The target is a DUF503 domain-containing protein from Bacillales.

Target sequence: MMASVRCELFIYEAQSLKDKRSVLQSVLRKVRQRCNVSAAETGYQQTWQRAELSLCAVAASKKSAEAELLRALAIIDQAEAAERTLTNWEWA

Starting antibody Fv, numbered sequentially along each chain: VH: QVQLLESGAELARPGASVKLSCKASGYTITSGIMQWVRQRPGQGLEWIGAIYPSNGDTRYSQKFKGKATLTADTSSSTASMQLSSLASEDSAVYYCARLRHIDSYWGQGTSVTVSS VL: DIQMTQSPSSLSASLGGKVTITCKANQDVHSLLAWYQHKPGKGPRLLIYYASILASGISSRFSGSGSGRDYSFSISNLEPEDAATYYCLQTDSDLRTFGGGTKLEIK

Backbone model:
Amino acid sequence: MMASVRCELFIYEAQSLKDKRSVLQSVLRKVRQRCNVSAAETGYQQTWQRAELSLCAVAASKKSAEAELLRALAIIDQAEAAERTLTNWEWA
Amino acid sequence: QVQLLESGAELARPGASVKLSCKASGYTITSGIMQWVRQRPGQGLEWIGAIYPSNGDTRYSQKFKGKATLTADTSSSTASMQLSSLASEDSAVYYCARLRHIDSYWGQGTSVTVSS
Amino acid sequence: DIQMTQSPSSLSASLGGKVTITCKANQDVHSLLAWYQHKPGKGPRLLIYYASILASGISSRFSGSGSGRDYSFSISNLEPEDAATYYCLQTDSDLRTFGGGTKLEIK
């Protein structure tokens, strides 16, 4: 079973793409280290205060794939420099 | 520590407008999203909308589009909500709040009374 | 818009007892659901987020469960200070939505 989530992040005080990438690199590193997901920035690459992150999980069941994605979202939501604003779930 | 201090009680006539304010301290308001919630007497909590103070973007519940207008002044660390075309059903306590997914901080509430 | 149907609207229970409150969403909210306690004269207090995770400093007497569209919240070993109104809040959308609330009285 495959599940994915696309989420939009608002990076509160980013004043450059470098500021944004620093925040995203920290978050994505933690997600990849602590969760069994594939994760990448997939939108708003040229915008300072917005990012779209896409995450995908594969598991034996739909509930297990969703649980892994929720664990990843929890890591994202602990970031002090950003806030997740939109979340879109997709199934294959 | 994060604190949200709301403006004082308002008494208004039907058809008037009021502007409620919410001053944040303990953080820079551009580092968060400010949300507004109301509670009418004997009723539950209603989510009104949110503002992103760093760029001025807003979101409104469909019920409150045209009723509420959210603004922020980052230099004074103050978010504001203007309520227009007041009617008796707008009499309520209005809260500002910083509602993250894993924590929340609320103002003390502002009472608005609309009477003829 | 996501609508949350919370039940019951009120209930009474005895000290030391247990109560359960439910919320049903009109669409999947992916366990992005919070539970709040609201007492008169105070701002609401976050008890549970992500359907089941206790917020910082919240007693384990509070618990939550559920997934998809159906969620439950329970308080065990009821104490006098648990008298309050309780709300679910879906946080899956940036247009947040509260449930209608449940007023809990302790007899």
């Amino acid at each position: 079973m495959m599940a994915s989530v696309r989420c939009e992040l608002f990076i509160y005080e980013a004043q450059s793409l470098k500021d944004k990438r620093s925040v995203l690199q920290s978050v994505l590193r933690k997600v990849r280290q602590r969760c069994n997901v594939s994760a990448a920035e997939t939108g708003y690459q040229q915008t300072w205060q917005r990012a779209e992150l896409s995450l995908c999980a594969v598991a034996a069941s739909k509930k297990s794939a969703e649980a892994e994605l929720l664990r990843a979202l929890a890591i994202i939501d602990q970031a002090e420099a950003a806030e997740r604003t939109l979340t879109n779930w997709e199934w294959a | 520590q994060v604190q949200l201090l709301e403006s004082g009680a308002e008494l208004a006539r039907p058809g008037a407008s009021v502007k409620l304010s919410c001053k944040a301290s303990g953080y820079t308001i551009t580092s968060g999203i400010m949300q507004w919630v109301r509670q009418r007497p004997g009723q539950g909590l209603e989510w009104i909308g949110a503002i992103y103070p760093s760029n001025g973007d807003t979101r409104y519940s469909q019920k409150f589009k045209g009723k509420a207008t959210l603004t922020a002044d980052t230099s004074s660390s103050t978010a504001s909500m203007q309520l227009s075309s007041l009617a008796s059903e707008d009499s309520a306590v209005y809260y500002c709040a910083r509602l993250r997914h894993i924590d929340s901080y609320w103002g003390q509430g502002t009472s608005v009374t609309v009477s003829s | 818009d996501i609508q949350m149907t919370q039940s019951p609207s009120s209930l009474s229970a005895s000290l030391g007892g247990k109560v359960t409150i439910t919320c049903k969403a009109n669409q999947d909210v992916h366990s992005l659901l919070a539970w709040y306690q609201h007492k008169p004269g105070k701002g609401p207090r976050l008890l549970i987020y992500y359907a089941s995770i206790l917020a910082s400093g919240i007693s384990s007497r509070f618990s939550g469960s559920g997934s998809g569209r159906d969620y439950s919240f329970s308080i065990s070993n009821l104490e006098p200070e648990d008298a309050a109104t309780y709300y679910c809040l879906q946080t899956d959308s940036d247009l947040r939505t509260f449930g209608g609330g449940t007023k809990l009285e302790i007899k």

Every structure and every effect on binding described here comes from computation rather than experiment.

## Mutant 1

Heavy-chain Asn55 grazes target Phe10 and Gln49, while light-chain Tyr50 rests against target Ala74 and hydrogen-bonds to Asp77. Does heavy-chain p.Asn55Gln + light-chain p.Tyr50Trp show enhanced predicted affinity over the starting baseline?

No, it is greatly diminished, and the mutant is dropped. No reliable bound structure emerges. Tryptophan is bulkier and lacks tyrosine's hydroxyl, which may matter beside Asp77, but either mutation could be responsible.

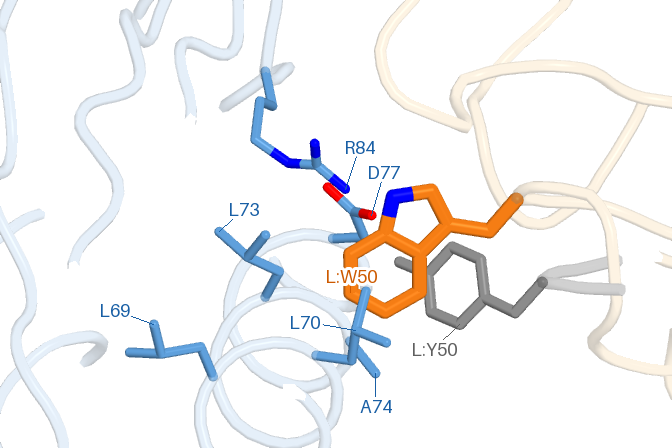
Light-chain p.Tyr50Trp near target Ala74, Asp77 and Arg84, with the old side chain gray, the new one orange and target residues blue. These views use one predicted model apiece and draw its polar contacts as dashes; the description keeps to bonds found in a majority of the models.

## Mutant 2

Heavy-chain Tyr52 lies against target Phe10 and Thr85, and light-chain Ser31 just reaches target Leu70. How does heavy-chain p.Tyr52Asn + light-chain p.Ser31Asp affect the computed favourability of binding?

It goes down sharply, so the baseline stays. The antibody cannot be placed with confidence. Losing the aromatic ring against Phe10 is a plausible cause, though it is not tested alone.

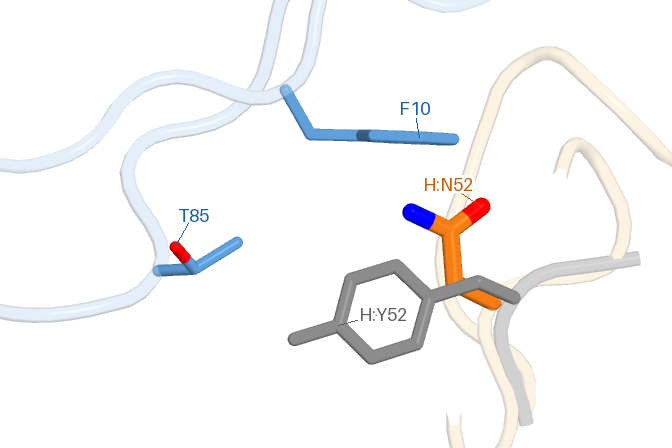
Heavy-chain p.Tyr52Asn, laid onto the earlier design's pose, beside target Phe10 and Thr85.

## Mutant 3

Heavy-chain p.Tyr52Asp + light-chain p.Arg96His replaces the same ring, along with an arginine that has no lasting target contact. What is predicted to happen to binding?

It deteriorates severely, and neither mutation is kept. The bound arrangement is again uncertain. Both mutants with a small polar residue at heavy-chain position 52 fare badly, suggesting that target Phe10 needs a broad nonpolar partner.

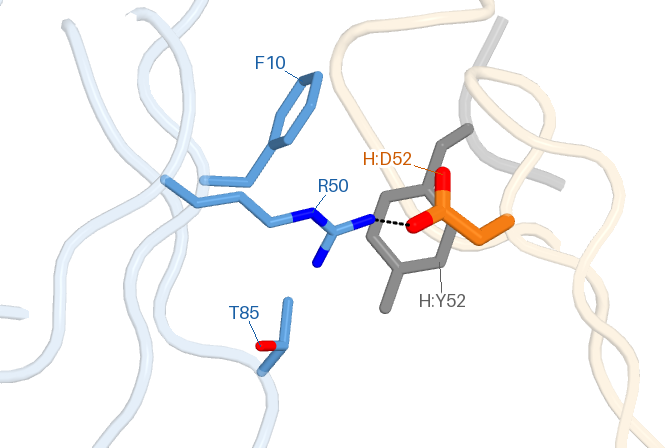
Heavy-chain p.Tyr52Asp with target Phe10, Arg50 and Thr85.

## Mutant 4

Heavy-chain Asp57, in CDR-H2, makes no consistent contact with the target. Is p.Asp57Glu predicted to be affinity-enhancing, affinity-reducing or neutral?

It is affinity-enhancing in the model and becomes the baseline. Glu57 forms a salt bridge with target Arg50, probably because one extra methylene brings the same charge within reach. Elsewhere, heavy-chain Ser31 settles against target Glu13, and heavy-chain Arg100 gains a hydrogen bond to target Tyr12.

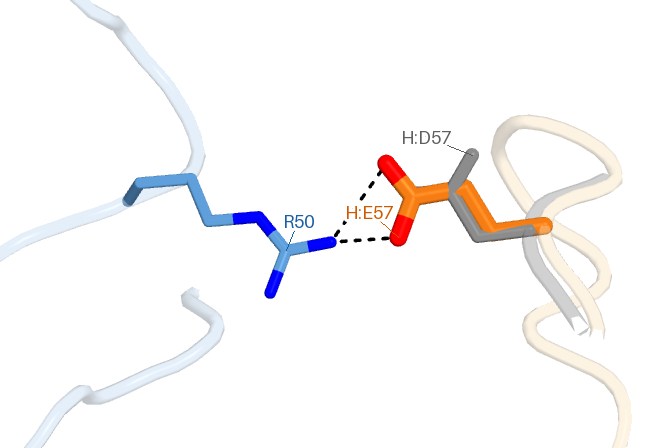
Heavy-chain p.Asp57Glu with target Arg50.

## Mutant 5

Heavy-chain Thr28 brushes target Glu13, heavy-chain Tyr52 covers target Phe10 and Thr85, and light-chain Asp92 hydrogen-bonds to target Trp89. Does heavy-chain p.Thr28Ser + heavy-chain p.Tyr52Phe + light-chain p.Asp92Leu enhance predicted affinity?

Yes, and all three are carried forward. Ser28 and Phe52 keep their predecessors' contacts, while Leu92 trades the hydrogen bond for packing against target Thr87. Heavy-chain Ser31 and light-chain Leu32 lose some packing. The ring at position 52 apparently works without its hydroxyl, and leucine may suit the threonine's methyl group, but no single mutation can be credited.

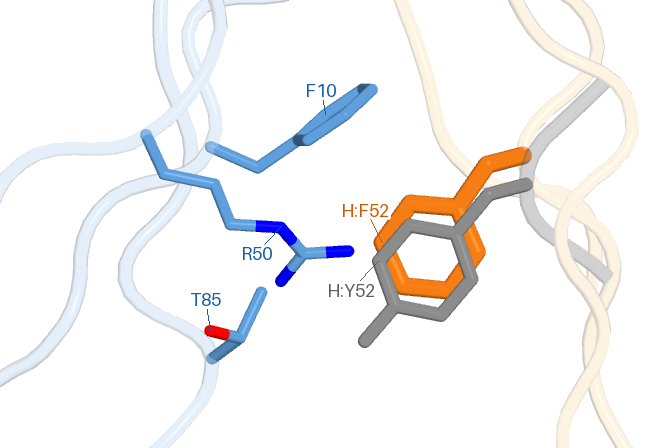
Heavy-chain p.Tyr52Phe with target Phe10, Arg50 and Thr85.

## Mutant 6

Light-chain Leu92, in CDR-L3, now sits against target Thr87. How does p.Leu92Phe affect the modelled favourability of binding?

It goes down, so leucine stays. The phenylalanine leans on target Trp89 instead of Thr87. A branched aliphatic side chain seems to fit this spot better than a larger, flat ring.

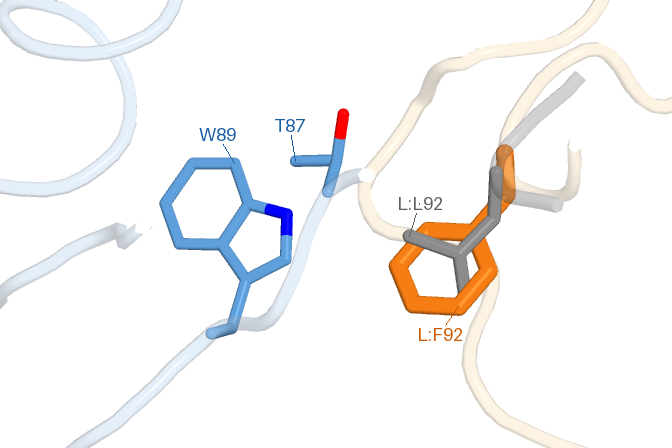
Light-chain p.Leu92Phe with target Thr87 and Trp89.

## Mutant 7

Heavy-chain Arg100, in CDR-H3, hydrogen-bonds to target Tyr12 and the backbone of Asp77, Ala79 and Ala82. Light-chain Ser31 skims target Leu70. What is expected of binding with heavy-chain p.Arg100Gly + light-chain p.Ser31Thr?

It is predicted to deteriorate, and the baseline holds. Gly100 has no stable contact, Thr31 still only skims Leu70, and light-chain Tyr50 loses a hydrogen bond to the backbone of target Leu73. The arginine is the likelier loss, since glycine has no side chain to reach backbone carbonyls.

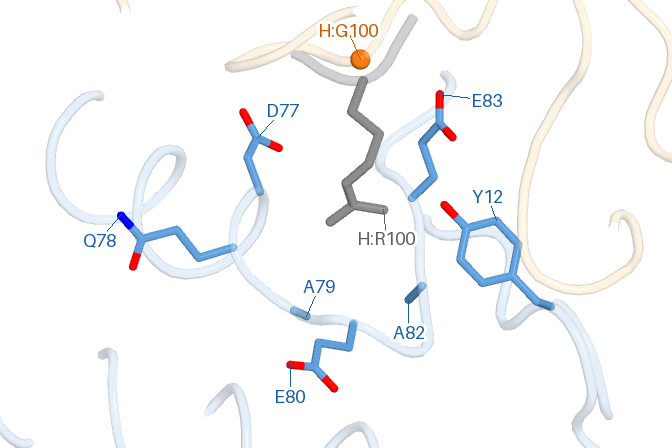
Heavy-chain p.Arg100Gly with target Tyr12, Asp77, Ala79 and Ala82.

## Mutant 8

Heavy-chain Ser54 hydrogen-bonds to target Gln49 and the backbone of Tyr12. Would you class p.Ser54Tyr as raising, lowering or preserving predicted affinity?

It lowers it, and serine is retained. Tyr54 presses against target Tyr12, Glu13 and Gln49 and hydrogen-bonds to Gln15. However, the serine's bonds disappear, as does the one from heavy-chain Arg100 to target Ala82. The added bulk may shift the interface enough to outweigh the new contacts.

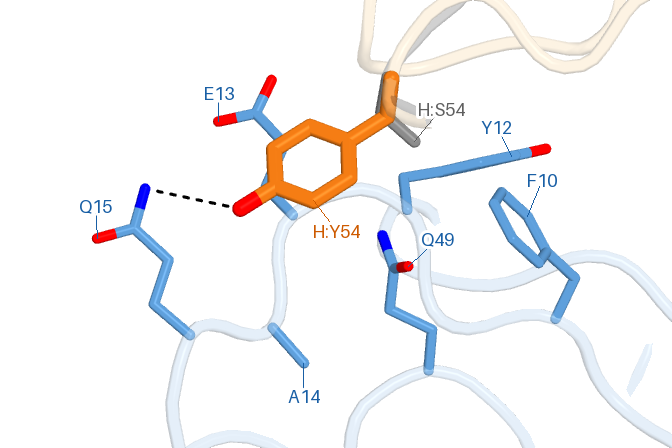
Heavy-chain p.Ser54Tyr with target Tyr12, Glu13, Gln15 and Gln49.

## Mutant 9

Heavy-chain Ile102 lies against target Asp77 and Gln78, and light-chain Leu32 against target Leu70 and Thr87. Does heavy-chain p.Ile102Leu + light-chain p.Leu32Asp show higher computed affinity than the baseline?

Yes, and it becomes the new baseline. Leu102 keeps the same partners, while Asp32 forms a salt bridge with target Arg84. Hydrogen bonds from heavy-chain His101 and light-chain Tyr50 to the target backbone are lost. The charge pair is the likelier source of the gain, although Leu102 may contribute.

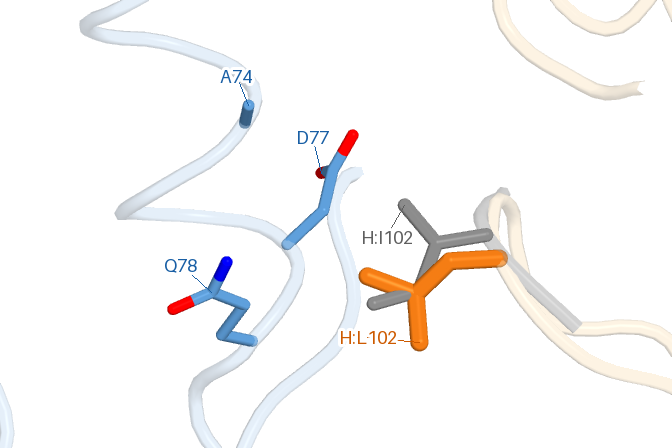
Heavy-chain p.Ile102Leu with target Ala74, Asp77 and Gln78.

## Mutant 10

Heavy-chain Arg98 makes only glancing contact with target Tyr12. How does the predicted favourability of binding respond to p.Arg98Tyr?

It falls, so arginine remains. Tyr98 is just as marginal a partner for Tyr12, and light-chain His30 gains packing against target Glu66. These contacts do not explain the decline.

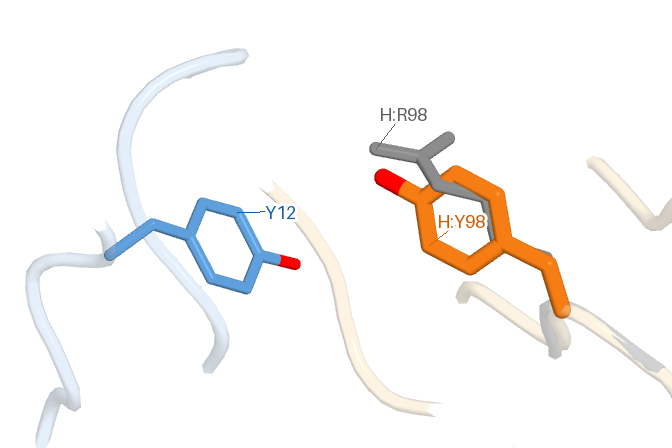
Heavy-chain p.Arg98Tyr with target Tyr12.

## Mutant 11

On the heavy chain, Phe52 covers target Phe10 and Thr85, Glu57 pairs with target Arg50, and His101 nestles against target Asp77 and Arg84, hydrogen-bonding to the latter. What happens to modelled binding with p.Phe52Tyr + p.Glu57Asp + p.His101Asn?

It deteriorates greatly, and the mutant is discarded. Tyr52 keeps the ring contacts, but Asp57 loses the salt bridge. Asn101 touches and hydrogen-bonds to Asp77 but no longer engages Arg84. Giving up contacts with both target arginines probably matters, though each mutation's share is unknown.

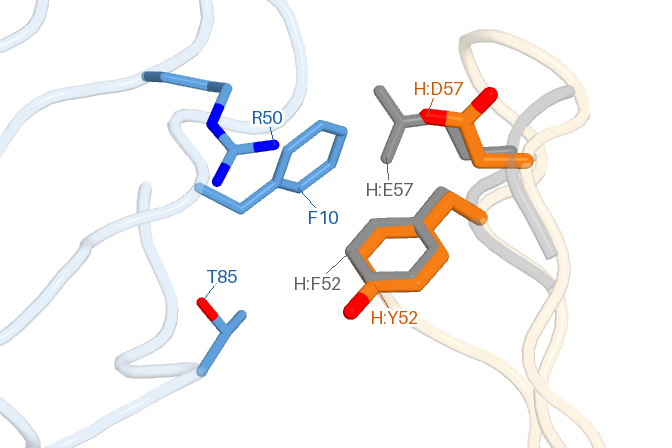
Heavy-chain p.Phe52Tyr + p.Glu57Asp with target Phe10, Arg50 and Thr85.

## Mutant 12

Heavy-chain Ser31 hydrogen-bonds to target Glu13, and heavy-chain Arg59 sits near the likewise positive target Arg50. Is p.Ser31Gly + p.Arg59Gln expected to be affinity-enhancing, affinity-reducing or neutral?

It comes out about neutral, leaving the baseline unchanged. Gly31 only grazes target Tyr12 and Glu13, and Gln59 has no persistent contact. Relief of repulsion may offset the lost hydrogen bond, or neither may matter much.

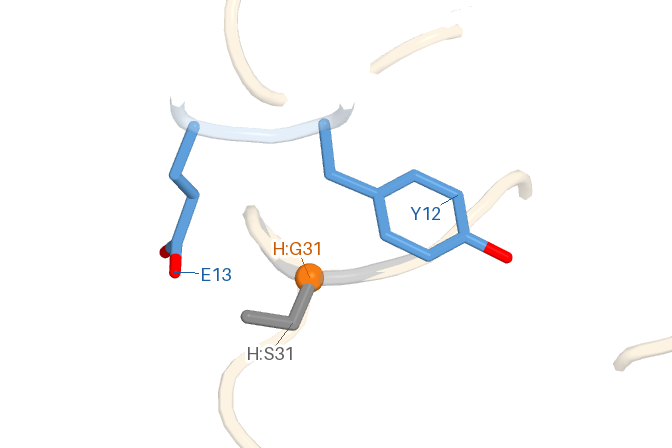
Heavy-chain p.Ser31Gly with target Tyr12 and Glu13.

## Mutant 13

Heavy-chain Thr30 and Ser31 hydrogen-bond to target Glu13, and heavy-chain Ser54 to target Gln49 and the Tyr12 backbone. Does p.Thr30Ile + p.Ser31Gly + p.Ser54Ala enhance predicted affinity?

No, it is comparable, and the baseline is kept. Those hydrogen bonds vanish, and heavy-chain Leu102 loses its packing with target Gln78, but Ile30 rests on target Glu13 and Ala54 on Phe10. The bonds appear replaceable, perhaps because water can satisfy the same groups. Given the tyrosine result, small size may matter more than a hydroxyl at position 54.

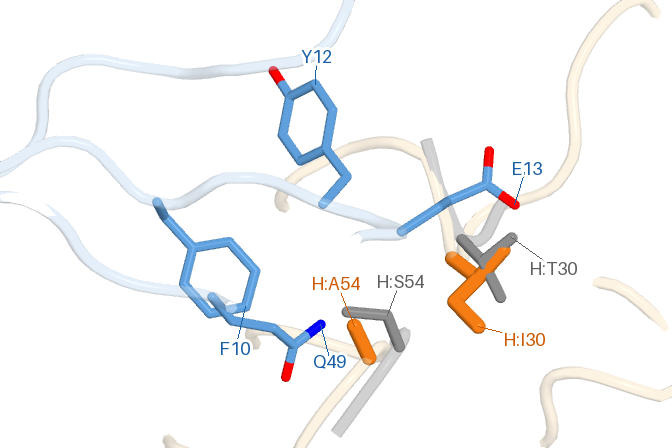
Heavy-chain p.Thr30Ile + p.Ser54Ala with target Phe10, Tyr12, Glu13 and Gln49.

## Mutant 14

Heavy-chain Gly32 lightly touches target Tyr12, while light-chain Asp32 pairs with target Arg84. How does heavy-chain p.Gly32Asp + light-chain p.Asp32Val affect the computed favourability of binding?

It drops steeply, and both are rejected. The new heavy-chain aspartate lies near target Glu83, and the valine merely brushes target Leu70, Arg84 and Trp89. Heavy-chain His101 and light-chain Tyr50 gain hydrogen bonds to Arg84, apparently too little to offset added repulsion and a lost salt bridge.

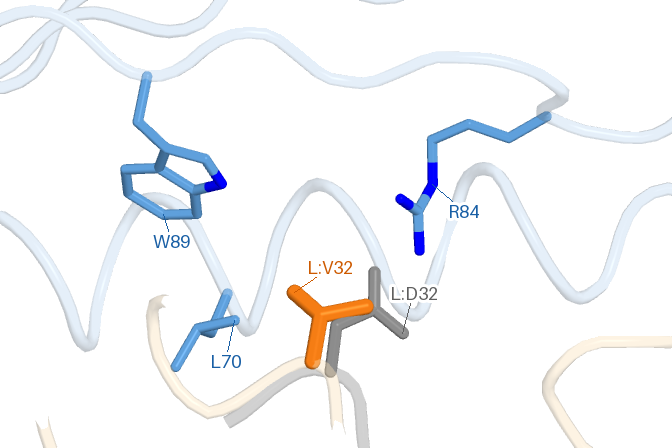
Light-chain p.Asp32Val with target Leu70, Arg84 and Trp89.

## Mutant 15

Heavy-chain Ser31 hydrogen-bonds to target Glu13, light-chain Asp32 bridges to target Arg84, and light-chain Tyr50 engages target Ala74 and Asp77. What is predicted for binding with heavy-chain p.Ser31Asp + light-chain p.Asp32Asn + light-chain p.Tyr50Glu?

It deteriorates severely, so the baseline stands. Asp31 lands near target Glu13 and Glu50 near target Asp77, while Asn32 offers Arg84 only a hydrogen bond. Heavy-chain Arg100 and Leu102 also lose contacts with Asp77. Poorer charge matching probably outweighs the new contacts with target Tyr12, Leu70 and Thr87.

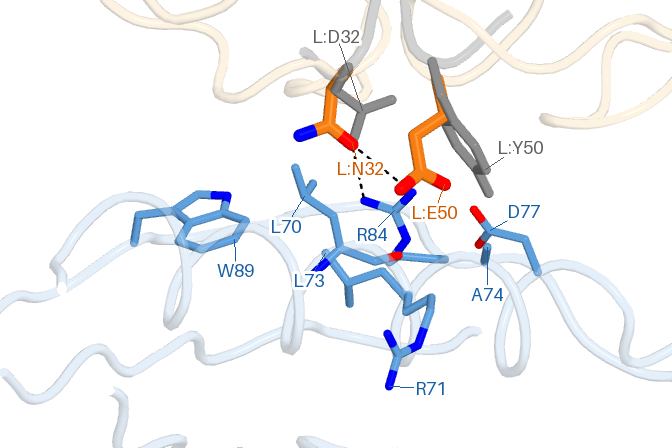
Light-chain p.Asp32Asn + p.Tyr50Glu with target Leu70, Ala74, Asp77 and Arg84.

## What the predictions favor

The best design is mutant 9, predicted to bind far better than the start. It carries heavy-chain p.Thr28Ser + p.Tyr52Phe + p.Asp57Glu + p.Ile102Leu and light-chain p.Leu32Asp + p.Asp92Leu.

Final sequence: VH: QVQLLESGAELARPGASVKLSCKASGYSITSGIMQWVRQRPGQGLEWIGAIFPSNGETRYSQKFKGKATLTADTSSSTASMQLSSLASEDSAVYYCARLRHLDSYWGQGTSVTVSS VL: DIQMTQSPSSLSASLGGKVTITCKANQDVHSDLAWYQHKPGKGPRLLIYYASILASGISSRFSGSGSGRDYSFSISNLEPEDAATYYCLQTLSDLRTFGGGTKLEIK

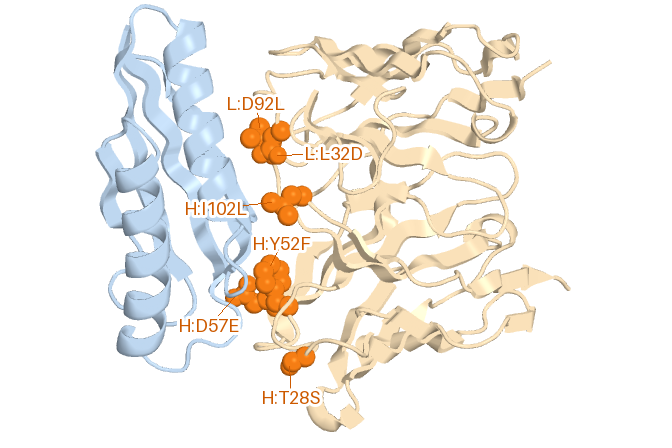
The whole final complex, with the target pale blue, the binder pale orange and side chains that differ from the start as orange spheres.

The predictions favor acids that can reach the target's arginines: glutamate at heavy-chain 57 for Arg50, and aspartate at light-chain 32 for Arg84. They also favor an aromatic ring at heavy-chain 52 over target Phe10 and Thr85, leucine at light-chain 92 against target Thr87, and a small residue at heavy-chain 54. Around target Asp77, the best design uses heavy-chain Arg100, His101 and Leu102 and light-chain Tyr50 for hydrogen bonding and packing, although these were only ever changed alongside other positions.

Heavy-chain positions 30, 31 and 59 appear to tolerate the uncharged replacements tried. The changes to avoid are new acids near target Glu13, Asp77 or Glu83, small polar residues at heavy-chain 52, removal of the heavy-chain Arg100 side chain, and aromatic rings at heavy-chain 54, heavy-chain 98 or light-chain 92.